User: The target is a bacterial Roadblock/LAMTOR2 domain-containing protein.

Target sequence: MSSPASAGEIADRLFSRHEAVRYVAVLDGSQLTLRERAGLADASEAESDRYEELLVNPTLLTLATRRGEIDCGGLGYLVVGYGNFQQLVVPTRAGHVSVAVEHGADPLAVLRDVEELLEPPRVE

Starting minibinder: GEAEAERMFDLFADAFEKKLKKLKDEKKADWLVSVVRSLRGSPEGREILRQNALAMAKNFEDEGDEESKVFKQVADFLEREAQ

In silico complex, binder last:
Amino acid sequence: MSSPASAGEIADRLFSRHEAVRYVAVLDGSQLTLRERAGLADASEAESDRYEELLVNPTLLTLATRRGEIDCGGLGYLVVGYGNFQQLVVPTRAGHVSVAVEHGADPLAVLRDVEELLEPPRVE
Amino acid sequence: GEAEAERMFDLFADAFEKKLKKLKDEKKADWLVSVVRSLRGSPEGREILRQNALAMAKNFEDEGDEESKVFKQVADFLEREAQ
């Protein structure tokens, strides 16, 4: 494999490796891919998820990225610990990867898999 | 030009607020509208909105409402400017 993993590959691997991962979203340019572990169950939930990924998460990432660029070497990732779950958001060149992780699991273990999947294979 | 780009951002932001107000969860709708309004009040916030306009147009294109038509209008303008 000479190219980065597709949105579907990312979601499939995260669901397979991490029982605590409930939701994966990938924004790649203008292409948004949304996956739930059991599939999308409700159209109004899908619309709300679109606003989360197209407005909320990009805004959070922009604020954190700008803060990090001042004197922290940029931004590597963001974890938001909500009351009911943890949201991991990883910036990419063309958007982000967003992962909902149940409490009790380590979002940094999920992050390591995301980073590996986003890295192109080495070529020698 | 620059004046046209500003008008297109305002068209986009107005449509975005109108579409958000249609969400059934009124608390979430009100909060998301406040986010859009806050962003449009600064050059940096307007850039965030501009960067997501193409994705908005693509992900709502099949809805057929007036707001989605405005998203497409703005996206077409932005793609033309990028060429």

All structures and binding effects here are computed predictions, not experimental measurements.

Does the binder replacement F16I weaken or strengthen binding?

Expert: It weakens predicted binding, so the starting design remains the template. In the binder's first helix, Ile16 touches target Tyr51 and Leu55 as Phe16 does, but binder Leu23, Val35 and Val36 lose contacts with that pair. The smaller side chain may reseat the binder, at a cost that new polar contacts elsewhere do not repay.

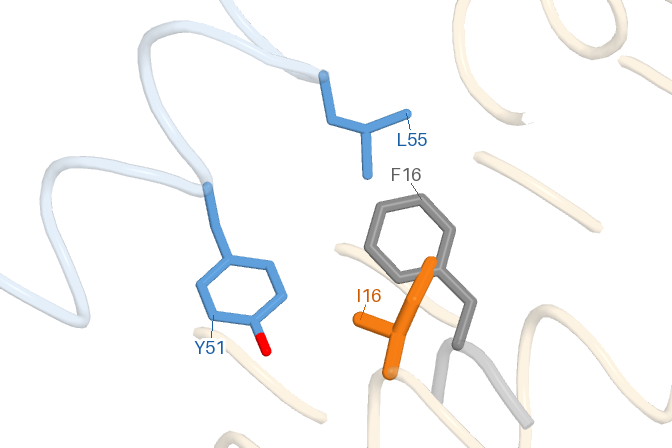
F16I beside target Tyr51 and Leu55, with the old side chain overlaid in gray, the new one orange and target residues blue. Here and below, any dashes link polar atoms that lie close in one sampled model; the description keeps to bonds found in a majority of the models.

User: Consider K58R. Does it raise, lower or preserve binding?

Expert: It raises predicted binding, and this variant becomes the template. Arg58, in the binder's third helix, meets target Ser30 just as lysine does. The benefit may be indirect: binder Ile48, Met56 and Phe60 gain contacts with target Thr59, Leu55 and Leu54, respectively, though others are lost.

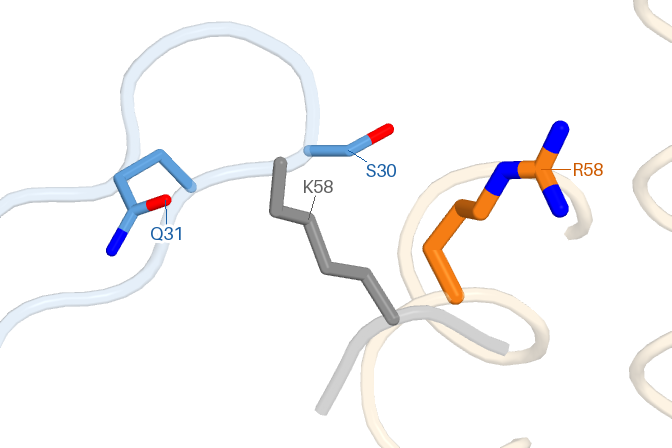
K58R with target Ser30 and Gln31.

User: Relative to the template, would K24H+N52W be expected to raise or lower binding?

Expert: Lower it sharply, most likely. Binder loop residue His24 sits closer to target Ser44, while third-helix Trp52 trades target Pro58 for Leu55 and a hydrogen bond to Thr59. Binder Phe16, Met56 and Arg58 each lose a contact. The bulky indole may displace them, but neither replacement is tested alone.

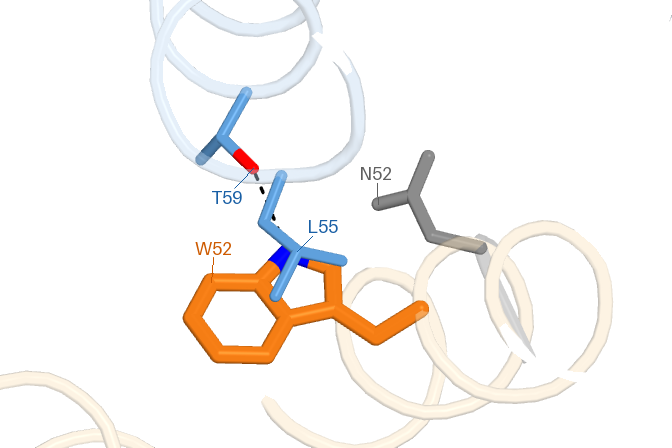
N52W, old side chain overlaid, with target Leu55 and Thr59.

User: Does L20F+F60Y do anything to binding at all?

Expert: Yes, it greatly weakens modelled binding. Binder position 20, in the first helix, still touches target Tyr51. Third-helix Phe60 lies against target Arg50, Tyr51 and Leu54, whereas tyrosine keeps only Arg50 and hydrogen-bonds to Glu47. Satisfying the hydroxyl may pull the ring from its hydrophobic partners, though L20F could share the blame.

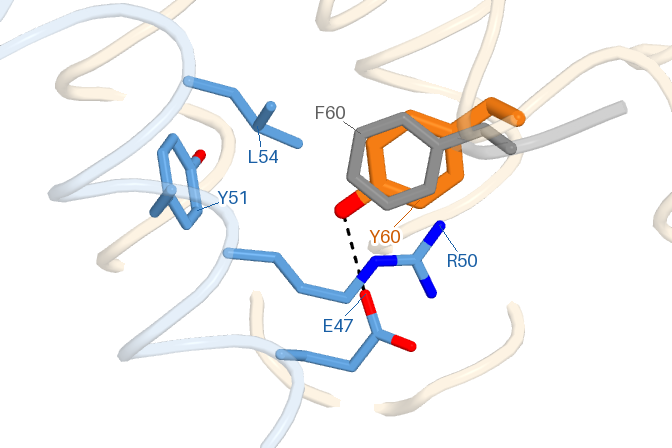
F60Y with target Glu47, Arg50, Tyr51 and Leu54.

User: Does L20F+Q51H weaken or strengthen binding?

Expert: It weakens it in the predictions. Binder Phe20 keeps target Tyr51 and adds Leu55. In the third helix, Gln51 grazes target Thr62 and Arg66, and histidine grazes only Thr62. These contacts do not explain the decline.

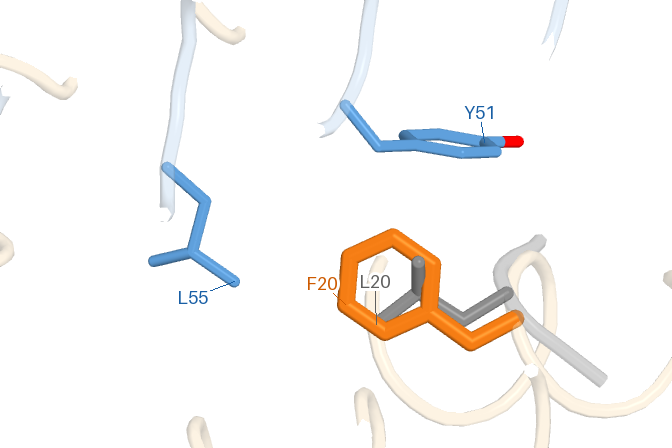
L20F with target Tyr51 and Leu55.

User: Consider A55H. Does it raise, lower or preserve binding?

Expert: It lowers computed binding severely. Ala55, in the binder's third helix, rests against target Ser30. Histidine instead reaches target Leu27, Leu54 and Pro58 and hydrogen-bonds to the Leu54 backbone. More contact need not mean a better fit: burying a polar ring here may cost more than it returns.

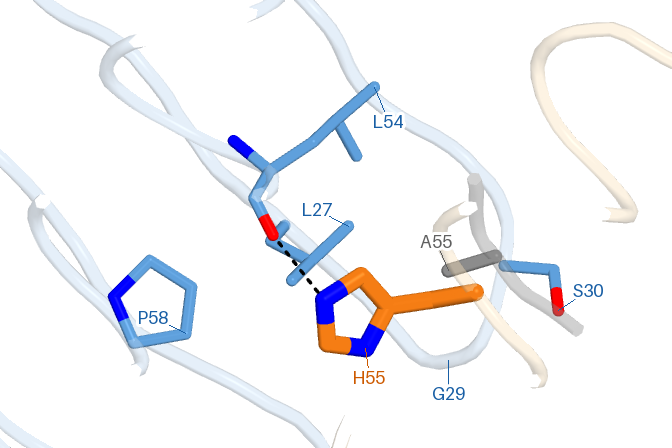
A55H with target Leu27, Gly29, Ser30, Leu54 and Pro58.

User: Would L23I be expected to raise or lower binding?

Expert: Neither; it likely leaves binding about the same, and the template keeps Leu23. This binder loop residue touches target Glu47 and Tyr51. Isoleucine retains only Tyr51, suggesting that the Glu47 contact adds little.

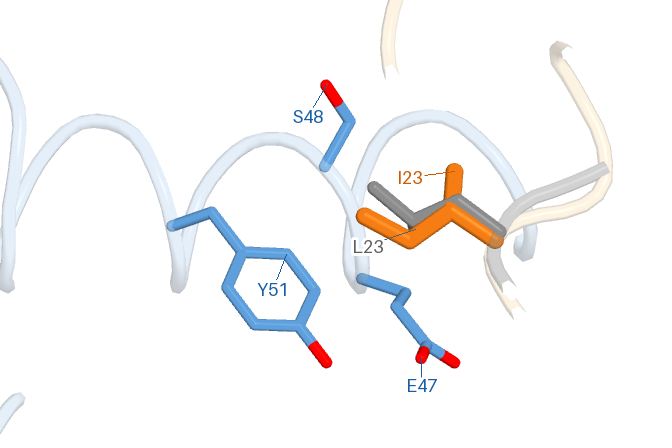
L23I with target Glu47, Ser48 and Tyr51.

User: Does Q51W do anything to binding?

Expert: Yes, it is predicted to weaken it. Binder Gln51 only brushes target Thr62 and Arg66, and tryptophan finds no lasting partner. Elsewhere, binder Val36 and Leu39 gain contacts while Leu23 loses target Glu47. A large ring seems to offer nothing at this edge.

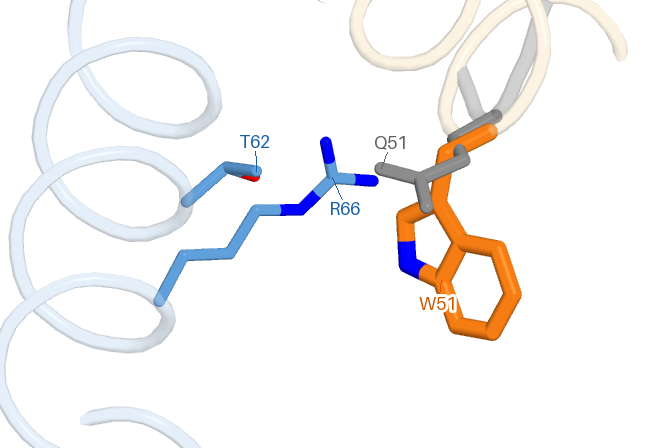
Q51W with target Thr62 and Arg66.

User: Does L20I weaken or strengthen binding?

Expert: It strengthens predicted binding and joins K58R in the template. Both leucine and isoleucine contact target Tyr51, and binder Lys28 now also rests against target Glu52. The different branching may seat the helices better, though the contacts reveal little.

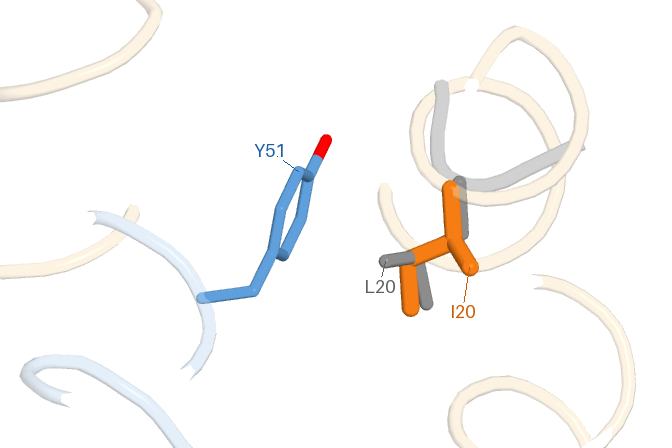
L20I with target Tyr51.

User: Consider K28P. Does it raise, lower or preserve binding?

Expert: It lowers modelled binding steeply. Lys28, in the binder's second helix, hydrogen-bonds to target Ser48 and forms a salt bridge with target Glu52. Proline keeps neither interaction and, lacking a backbone amide hydrogen, may also disturb the helix.

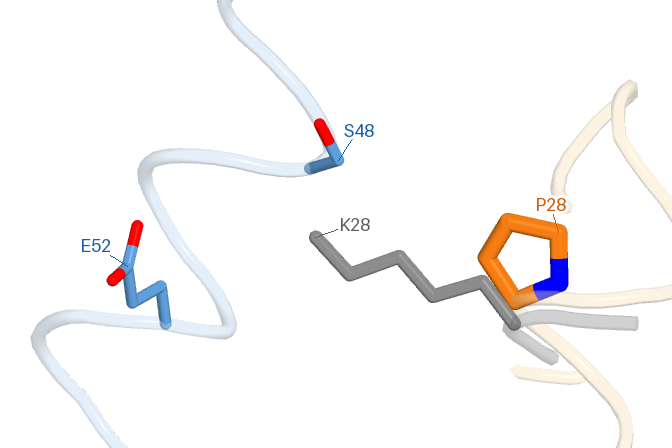
K28P with target Ser48 and Glu52.

User: Relative to the template, would I48K+N52F be expected to raise or lower binding?

Expert: Lower it, most likely. Ile48, in the binder's third helix, covers target Thr59, Thr62 and Leu63, while lysine keeps only Thr62. Binder Asn52 skims target Leu54 and Pro58; phenylalanine presses against Leu54 and Leu55, which binder Met56 and Phe16 respectively lose. Either replacement could be disrupting hydrophobic packing.

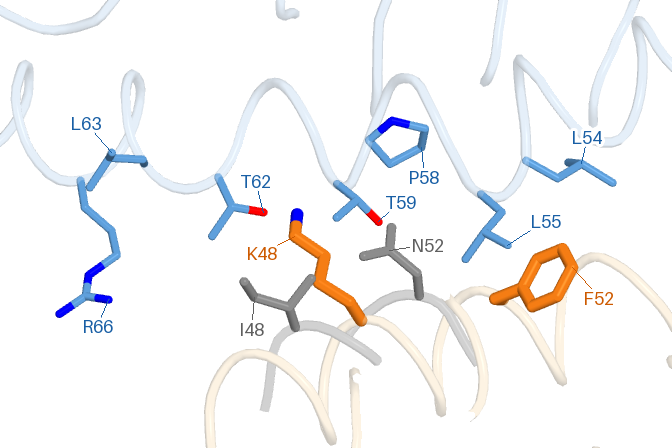
I48K+N52F with target Leu54, Leu55, Pro58, Thr59, Thr62, Leu63 and Arg66.

User: Does the binder replacement L54Y do anything at all?

Expert: Not really; it is predicted to be neutral and is not carried forward. Tyrosine firms up this third-helix position's faint contact with target Ser30, apparently to little effect.

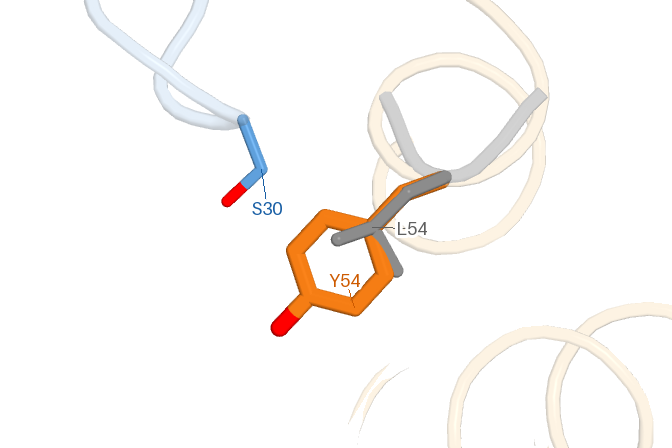
Binder L54Y with target Ser30.

User: Does N52Q+M56I weaken or strengthen binding?

Expert: It strengthens computed binding, and both replacements enter the template. Binder Gln52, a methylene longer than asparagine, turns glancing contacts into a hydrogen bond to the target's Leu54 backbone and packing against Pro58. One helical turn along, binder Ile56 keeps target Leu54 but gives up Leu55. Glutamine's reach is a plausible cause, but the two effects are not separated.

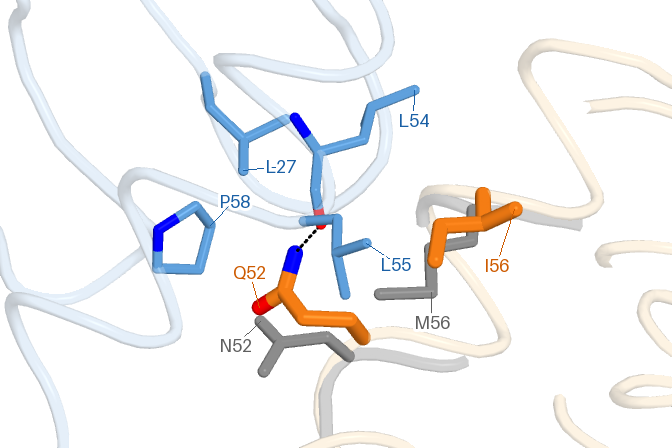
N52Q+M56I with target Leu27, Leu54, Leu55 and Pro58.

User: Consider Q52F+F60Q. Does it raise, lower or preserve binding?

Expert: It lowers predicted binding greatly. Binder Phe52 touches target Tyr51, Leu54 and Leu55 but forfeits the backbone hydrogen bond. Binder Gln60 loses the ring's hold on target Arg50, Tyr51 and Leu54. The polar and aromatic roles appear not to be interchangeable.

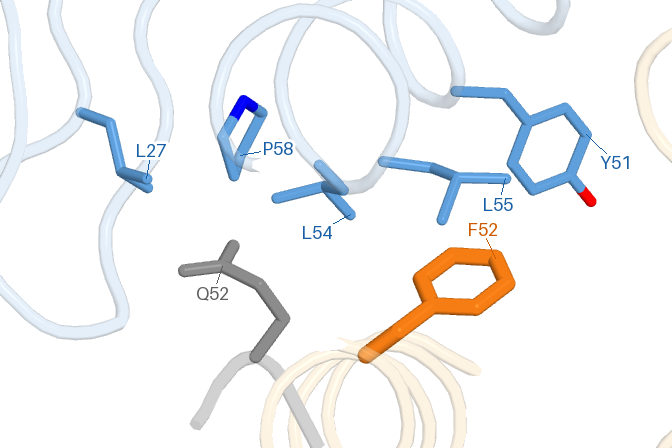
Q52F with target Leu27, Tyr51, Leu54, Leu55 and Pro58.

User: Would K28I be expected to raise or lower binding?

Expert: Neither, most likely, so the template keeps Lys28. Isoleucine loses the hydrogen bond to target Ser48 and the salt bridge to Glu52, merely grazing Ser48. Those bonds thus look dispensable, which suggests that proline's penalty here comes from the backbone.

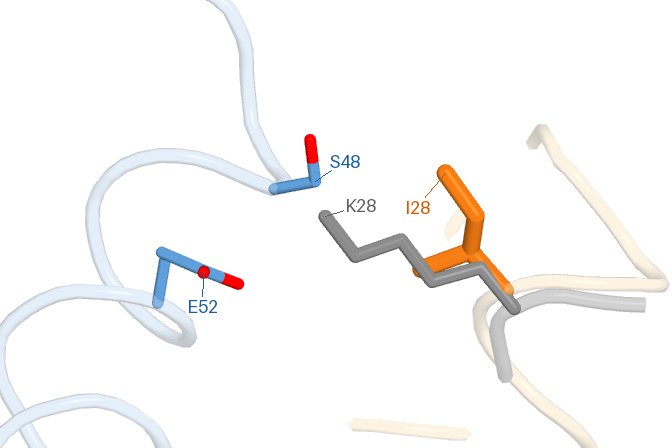
K28I with target Ser48 and Glu52.

User: Does Q52P do anything to binding?

Expert: Yes, it weakens modelled binding drastically. Proline touches target Leu55 in place of the Leu54 backbone and Pro58. Binder Ile48 and Phe60 also lose contacts, and binder Glu63 loses its salt bridge to target Arg50, consistent with a distorted third helix.

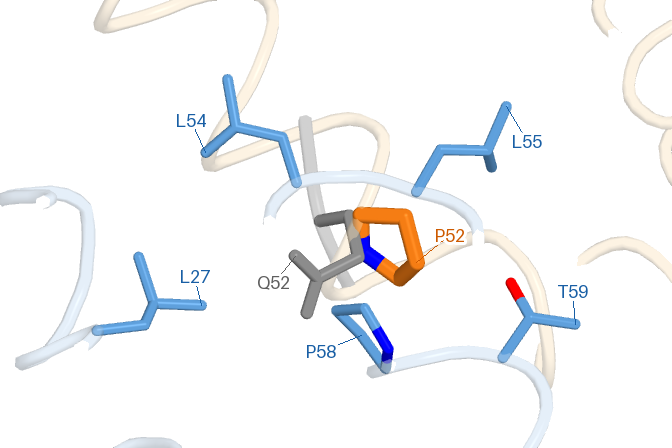
Q52P with target Leu27, Leu54, Leu55, Pro58 and Thr59.

User: Which variant is best overall?

Expert: The one carrying L20I+N52Q+M56I+K58R, which is predicted to bind far better than the start, with a confidently modelled interface.

Its sequence: GEAEAERMFDLFADAFEKKIKKLKDEKKADWLVSVVRSLRGSPEGREILRQQALAIARNFEDEGDEESKVFKQVADFLEREAQ

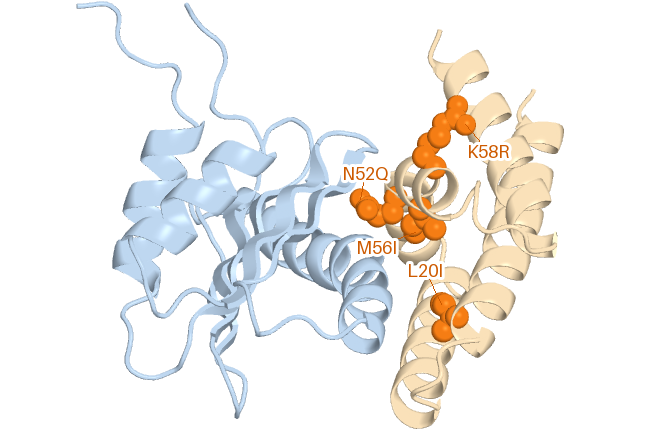
The final complex, with the target pale blue, the binder pale orange and side chains that differ from the start as orange spheres.

User: What does this target want from a binder?

Expert: The predictions favor hydrophobic cover for the target's helical Tyr51, Leu54, Leu55 and Val56. Binder Phe16, Trp31 and Phe60 supply aromatic rings, and Ile20, Leu23, Leu32 and Ile56 supply aliphatic packing, which Ile48 extends to target Thr59 and Thr62. Around this core, the favored design has binder Gln52 and Asn59 hydrogen-bonding to the target backbone, Arg58 and a small Ala55 beside target Ser30, and Glu63 paired with target Arg50. Binder positions 31, 32, 59 and 63 are never varied, so their roles rest on contacts alone.

In the binder, the predictions tolerate isoleucine at 23 or 28 and tyrosine at 54. They disfavor proline at 28 or 52, isoleucine at 16, tryptophan at 51 and histidine at 55. Aromatics at 20 or 52, lysine at 48 and more polar residues at 60 also look best avoided, though that evidence comes only from paired replacements.